Side-chain replacements in a minibinder against a YaeQ family protein

The target is a YaeQ family protein from an Acidobacteriota bacterium: MALTATIYNLDIDLADIDRGIYERLDLRVARQPSETVEYMLMRVFAYCLEYADGIALTEGVAAGDEPAVLIRDLTGRINAWIEVGMPDADRLHRGHKRAGRAAVYTHRDVRKLLAQLAAANVHRLPDIPVYAFERSFVDEVASLIERRCHLSLSITERELYLEIGGRTFAMTIVEHRAP

The starting binder is a helical design of 69 residues: MTEEEEKEFKKKSVSEQFEIIFDEAEEYKKENEGSSDSPENEEYKKQFHEMMKRMSREIFKAAKKQAKQ

Modelled complex:
Amino acid sequence: MALTATIYNLDIDLADIDRGIYERLDLRVARQPSETVEYMLMRVFAYCLEYADGIALTEGVAAGDEPAVLIRDLTGRINAWIEVGMPDADRLHRGHKRAGRAAVYTHRDVRKLLAQLAAANVHRLPDIPVYAFERSFVDEVASLIERRCHLSLSITERELYLEIGGRTFAMTIVEHRAP
Amino acid sequence: MTEEEEKEFKKKSVSEQFEIIFDEAEEYKKENEGSSDSPENEEYKKQFHEMMKRMSREIFKAAKKQAKQ
Repeated sequence: MALTATIYNLDIDLADIDRGIYERLDLRVARQPSETVEYMLMRVFAYCLEYADGIALTEGVAAGDEPAVLIRDLTGRINAWIEVGMPDADRLHRGHKRAGRAAVYTHRDVRKLLAQLAAANVHRLPDIPVYAFERSFVDEVASLIERRCHLSLSITERELYLEIGGRTFAMTIVEHRAP
Repeated sequence: MTEEEEKEFKKKSVSEQFEIIFDEAEEYKKENEGSSDSPENEEYKKQFHEMMKRMSREIFKAAKKQAKQ
């Protein structure tokens, strides 16, 4: 049998205080063989931080011409294009133009990412926030993720609390914008 | 939150604190179904929001202390 995706069932208690969102989520996430657990986890964090009516996780690295996370309005049009990691500048530009809003959530070197996007002359790059996570936080949480697990996630003013497997973590998400 | 309520909240485990946040949010939702727009309701919403922020910040502080041990 050819390599197949690994399915993760994540029960997430989400408390986003600034947005007044309190949801108990049951996410089924497909991780492709070529996808790291860290990248999958960034897709999950982006989903939670962007949670809204019409939000969807895509197939991750297998998603073709779709972002990692998207939001559709009531007419079915994409109105948010959310990338993770180190997105291709051309894809980000096209997605931003199509949706009118884009964002990047990264666990990678944010200085390198911003330099790459600036060098590619991405139109209206200052309108696209880049949210940086601490790599050590993402790596450690990734080591605790199991195919079925529970997460408690709280966000206030970019201060992120996470509980998983009886362990607790805290970090501050840093927002970057091109000058 | 009163000083006494805050003291009791701080004594709880982080897991218990998180469950209190969810219970408060659910209760708030029930109490505000069909509520009218009035100055009293807007003030109540502000007070609820500030209470939730205070609790969330306590959870964050506790988690940071634990990470430093």

The site is mostly strand surface, drawn from target residues D13 to R24 and S152 to A170. It mixes nonpolar and aromatic side chains, including I17, Y22 and Y161, with many acidic ones. The binder faces it with helices 2 and 3. All structures and binding changes described here are a computational model's predictions, not laboratory observations. Each trial makes replacements in the parent, the best binder so far.

Trial 1 makes F18->T and F22->L in helix 2, with S56->L and R57->E in helix 3. It scores far below the parent. In the parent, F18 lies across target D13, A15, S152 to S154 and Y161, while F22 meets target D13 and Y22 to R24. Binder S56 hydrogen-bonds to target S154 and T156, and R57 pairs with target E157, which a glutamate might repel. The variant cannot be placed reliably, and no single replacement can be blamed.

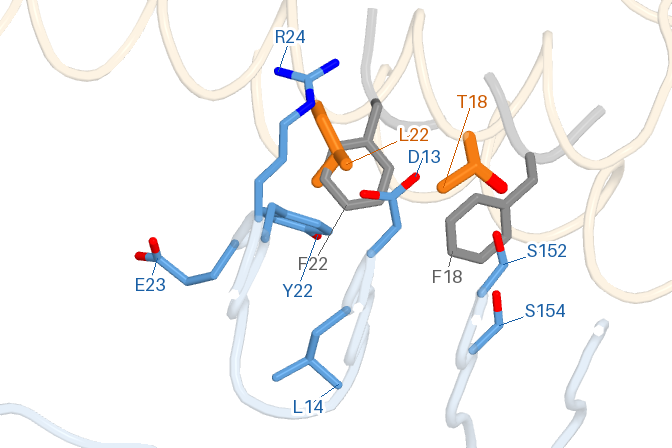
F22->L and F18->T near target D13, Y22, R24 and S154, with old side chains gray, new ones orange and target residues blue. These views use one predicted model apiece and draw its polar contacts as dashes; a bond that most other predictions lack is treated as absent in the text.

Trial 2 combines I21->R and F22->M in helix 2 with F60->A in helix 3, and is predicted to diminish binding. Methionine keeps the neighbors of F22, while R21 finds no lasting partner. F60 covered target E159, L160, A170 and M171, whereas alanine only grazes A170. Binder V14 and F18 also lose target Y161. The lost packing probably outweighs a new salt bridge from binder D23 to target R24.

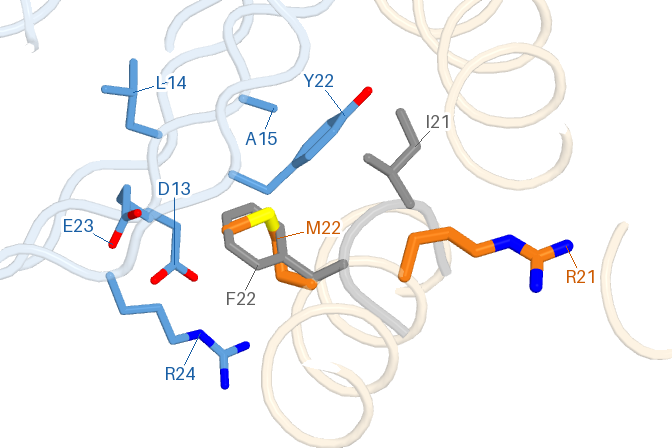
F22->M and I21->R near target D13, A15, Y22 and R24.

Trial 3 makes I59->R in helix 3, and the modelled interaction gets weaker. Arginine still rests against target Y161 and adds a hydrogen bond to target S154, but binder S56 loses its own bond to that serine. The exchange may bring the cost of partly burying a charge with no net gain in bonding.

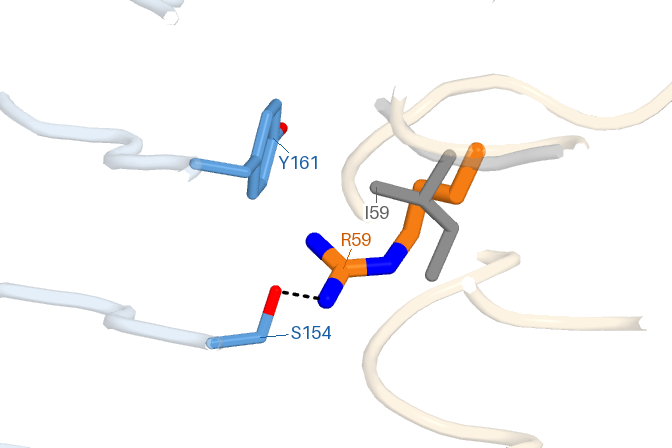
I59->R beside target S154 and Y161.

Trial 4, S15->N in helix 2, scores about level with the parent, which is retained. The hydrogen bond to target E163 fades to a glancing contact, while binder K64 picks up target A170. That bond seems to contribute little.

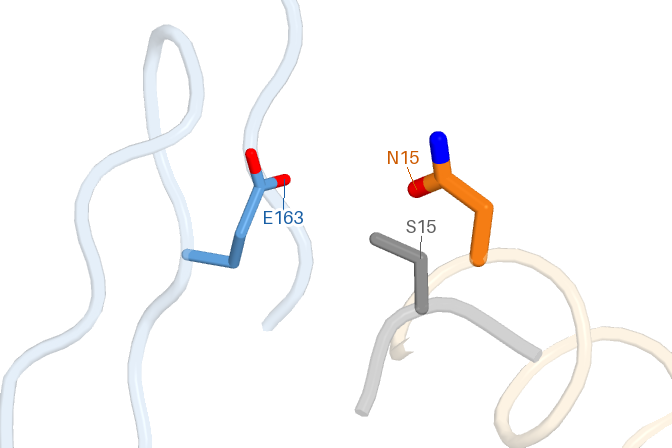
S15->N beside target E163.

Trial 5 brings V14->Y in helix 2 together with R57->H and I59->F, and is expected to reduce affinity. In the parent, V14 and I59 both touch target Y161. Two aromatic rings might crowd it, and mostly neutral histidine is a poor salt-bridge partner for target E157, but there is no dependable bound structure to check either idea.

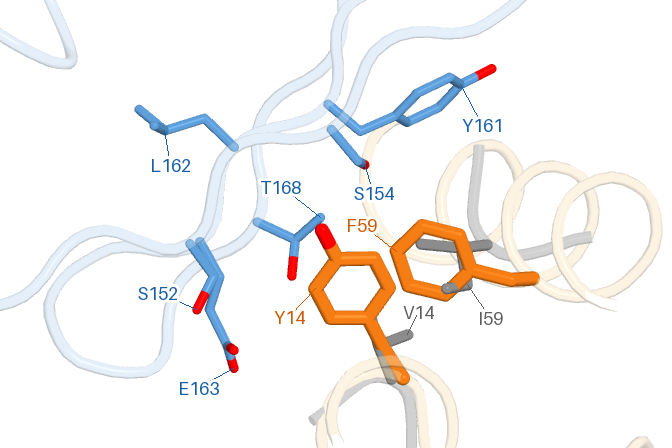
V14->Y and I59->F around target S154, Y161 and E163.

Trial 6 makes V14->W and A25->L in helix 2, with M52->F and Q66->A in helix 3. It is far inferior by the score. Three side chains grow where the parent already touches target Y161 or Y22, and alanine cannot reproduce Q66's hydrogen bond to target T168. Overcrowding is plausible, though the variant's placement is uncertain.

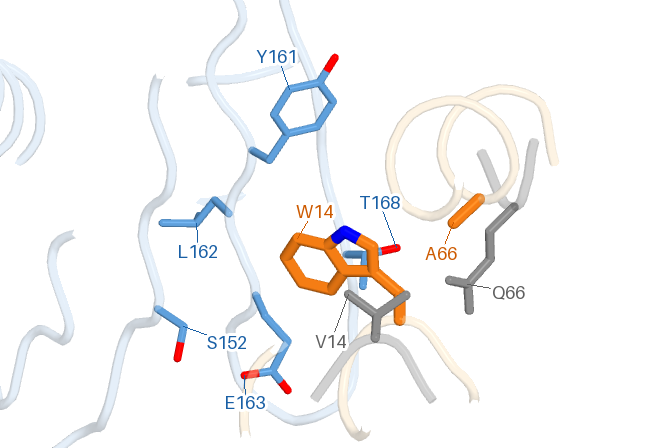
V14->W and Q66->A near target Y161, E163 and T168.

Trial 7, with F18->T, F22->W, A25->V and F60->N, scores below the parent. Threonine hydrogen-bonds to target Y161 but gives up the rest of F18's broad footprint, and N60 reaches only target E159. W22 shifts toward target L14 and A15, V25 stays on target Y22, and binder S56 loses target I17 and S154. A new salt bridge from binder K64 to target E159 apparently cannot make up for the losses.

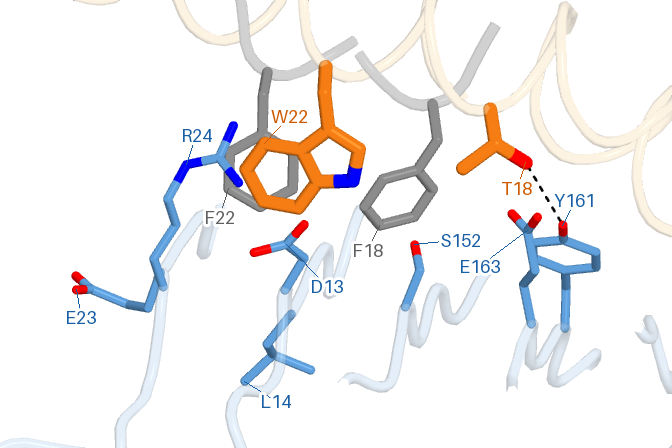
F22->W and F18->T near target D13, L14, R24 and Y161.

Trial 8 pairs H49->K with F60->Y, both in helix 3, and is predicted to boost binding. Tyrosine preserves the phenylalanine's contacts and adds a hydrogen bond to target T172. Lysine gives up histidine's contact with target I17 but bonds to the backbone of target D18. Either new bond could help, and both replacements enter the parent.

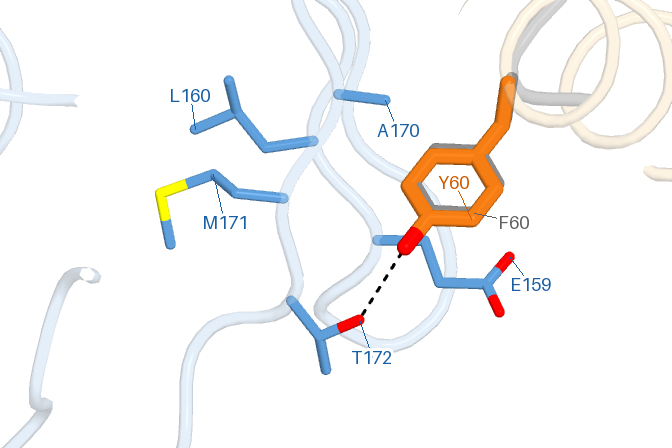
F60->Y among target E159, L160, A170, M171 and T172.

Trial 9 makes S15->K, F22->Y, K53->R and S56->M, and the modelled interaction gets much weaker. In the parent, K53 of helix 3 touches target I17 and T156 and pairs with target D18. Nearby, methionine cannot supply the hydroxyl with which S56 bonds to target S154 and T156. Contacts of binder S15 and F22 are also at stake, and without a trustworthy complex the cause stays open.

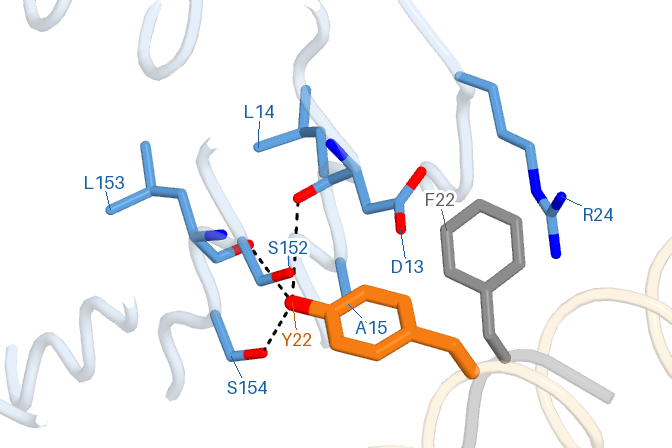
F22->Y near target D13, A15, R24 and S154.

Trial 10 combines F22->H and K29->L in helix 2 with K64->S in helix 3, and is expected to reduce affinity greatly. Histidine meets target D13 to A15, abandoning Y22 to R24. Leucine loses K29's packing and backbone hydrogen bond with target Y22, serine scarcely reaches target A170, and binder Y60 loses target L160. A loosened hold around target Y22 is a likely contributor.

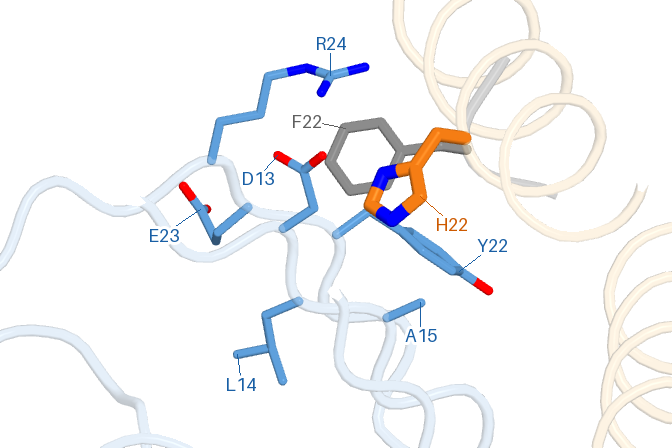
F22->H near target D13 to A15 and Y22 to R24.

Trial 11 makes E26->D in helix 2, with A63->Q and Q66->W in helix 3. It scores far below the parent. The shorter acid may miss the salt bridge to target R24, while the larger side chains may not fit where A63 meets target Y161 and Q66 bonds to target T168. These remain guesses, as the model settles on no clear arrangement.

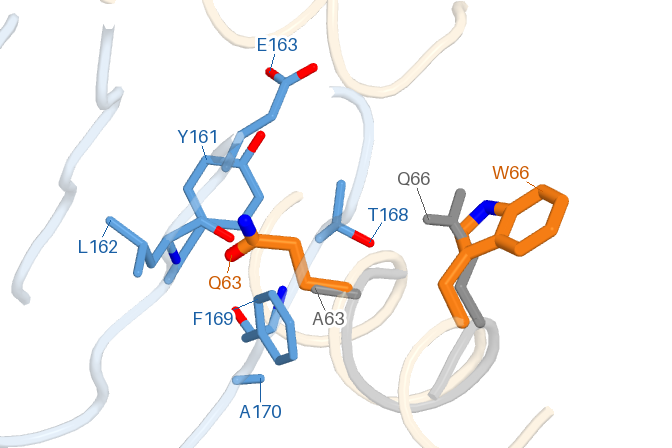
A63->Q and Q66->W, overlaid on the parent's pose, near target Y161, T168 and F169.

Trial 12, F18->R alone, is predicted to diminish binding sharply. A flat nonpolar ring spanning target D13, A15, S152 to S154 and Y161 becomes a flexible, charged chain, and no convincing binding mode remains. Despite the nearby acid, this spot appears to need the ring's packing.

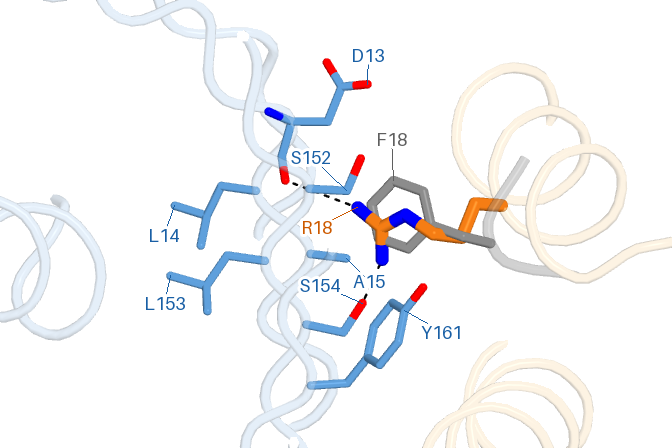
F18->R among target D13, A15, S152, S154 and Y161.

Trial 13 makes V14->A, M52->F and Q66->E, and is superior by the score. F52 keeps methionine's contact with target Y22 and also reaches target I17. A14 still touches target Y161 and E66 still bonds to target T168. Binder E19 no longer sits close to the like-charged target D13, although binder S56 loses its bond to target S154. All three replacements are carried forward. M52->F also appeared in trial 6, so a losing combination need not condemn each member.

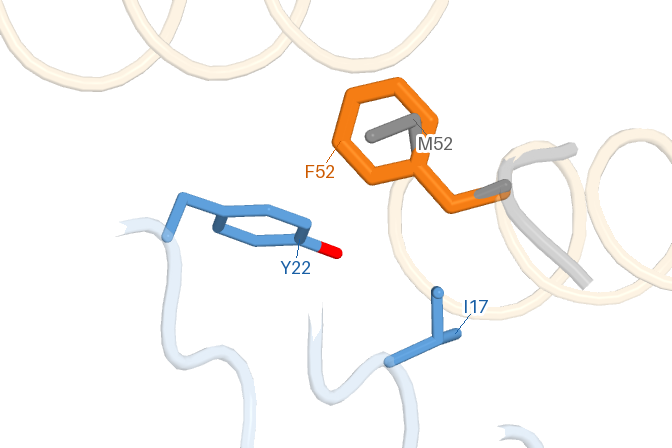
M52->F beside target I17 and Y22.

Trial 14, E26->L, is expected to enhance affinity. A salt bridge to target R24 gives way to packing against both Y22 and R24 of the target, while binder F18 loses target A15 and binder F22 loses target Y22. Exposed salt bridges compete with water, so covering a ring and arginine's hydrocarbon stem may be worth more. L26 joins the parent.

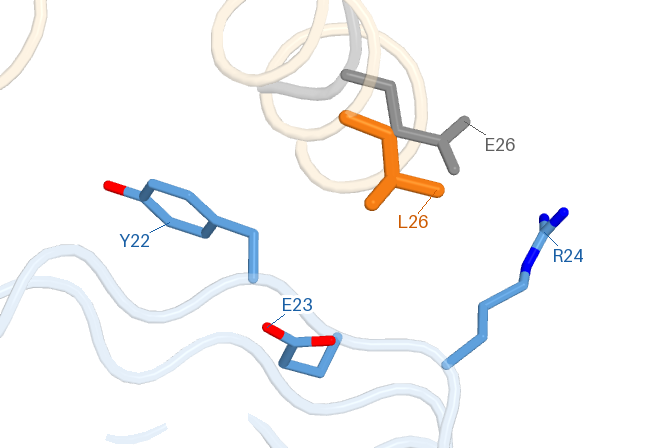
E26->L beside target Y22, E23 and R24.

Trial 15 makes I21->L and D23->E in helix 2, with Y60->I and A67->M in helix 3, and the modelled interaction gets stronger. L21 firms up a marginal contact with target I17. I60 keeps target E159 and L160 and gains Y161, but releases A170 to T172. M67 reaches target F169 and A170, where alanine had no stable contact. Binder position 23 loses its salt bridge to target R24, binder K64 gains one to target E159, and binder S56 now touches target T156 without a hydrogen bond. Redistributed nonpolar packing may explain the gain, and all four replacements are kept.

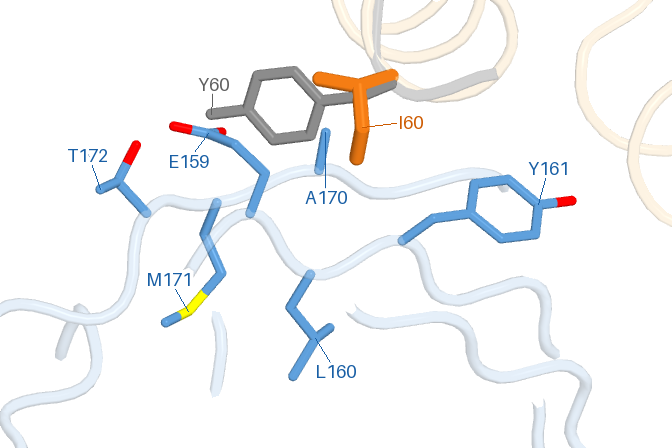
Y60->I near target E159 to Y161 and A170 to T172.

Trial 16, Y28->L in helix 2, leaves predicted binding essentially unchanged, so the parent stays. The tyrosine only brushed target Y22, and leucine has no persistent partner. Small contact shifts around target I17 and Y22 seem to balance out.

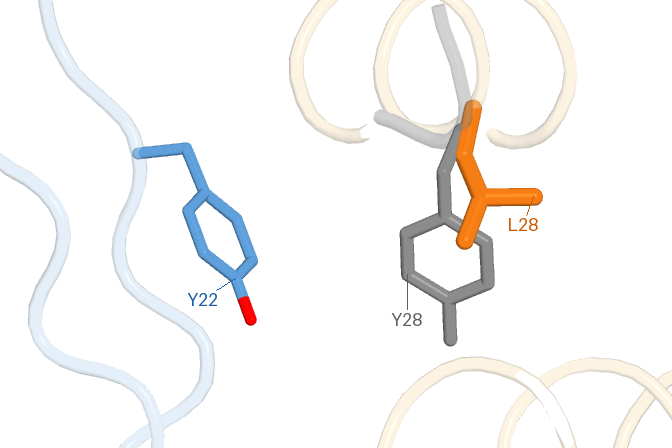
Y28->L near target Y22.

Trial 17 combines E6->R in helix 1 with S15->N and S56->H, and is far inferior by the score. Binder E6 makes no regular target contact, and S15->N was neutral earlier. Suspicion therefore falls on histidine, which may be too large for serine's place against target T156, although the complex is too uncertain to show this.

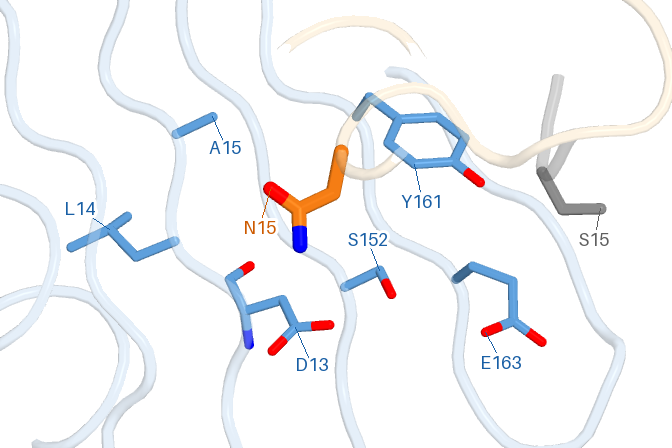
S15->N, overlaid on the parent's pose, near target S152, Y161 and E163.

Trial 18 pairs S15->N with A25->G and scores on a par with the parent, which is retained. Asparagine settles against target E163, glycine nearly loses alanine's contact with target Y22, and binder F22 and S56 regain target Y22 and I17, respectively. Tolerance of N15 here strengthens the case against H56 in trial 17.

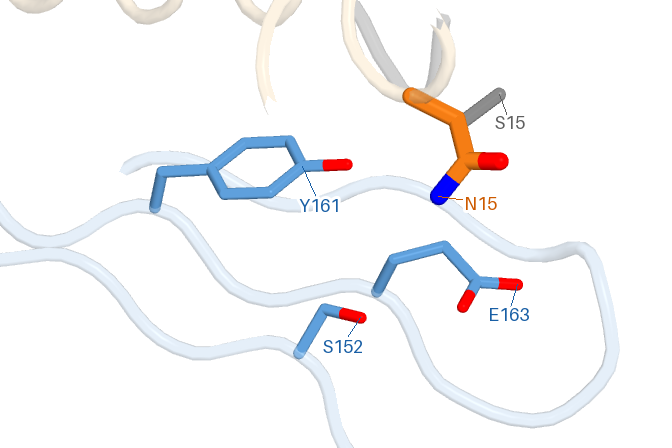
S15->N near target S152, Y161 and E163.

The best design is the one from trial 15, which scores far above the start and carries V14->A, I21->L, D23->E, E26->L, H49->K, M52->F, F60->I, Q66->E and A67->M: MTEEEEKEFKKKSASEQFEILFEEALEYKKENEGSSDSPENEEYKKQFKEMFKRMSREIIKAAKKEMKQ

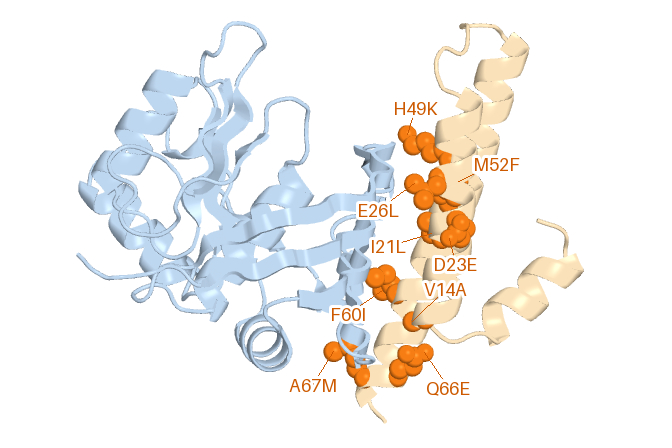
The final complex, with the target pale blue, the binder pale orange and side chains that differ from the start as orange spheres.

For this target, the predictions favor close nonpolar packing over two patches. Around target I17, Y22 and R24, the binder presents L21, F22, A25, L26 and F52, with leucine over glutamate at 26 the only gain tested in isolation. Around target Y161 and out to A170, it presents F18, I59, I60 and M67. Position 60 appears to want a substantial hydrophobic side chain, aromatic or branched, rather than alanine or asparagine. Phenylalanine is the safest choice at 18 and 22, though 22 was only ever changed alongside other positions.

The favored designs also keep small side chains at binder positions 14, 56 and 63, and the best one borders its packing with polar links from K29, R57, K64 and E66 to target E23, E157, E159 and T168, respectively. Binder positions 15 and 28 tolerate some change. The predictions argue against arginine at 18 or 59, acidic as the site is, and, less directly, against added bulk at 14, 56 or 63.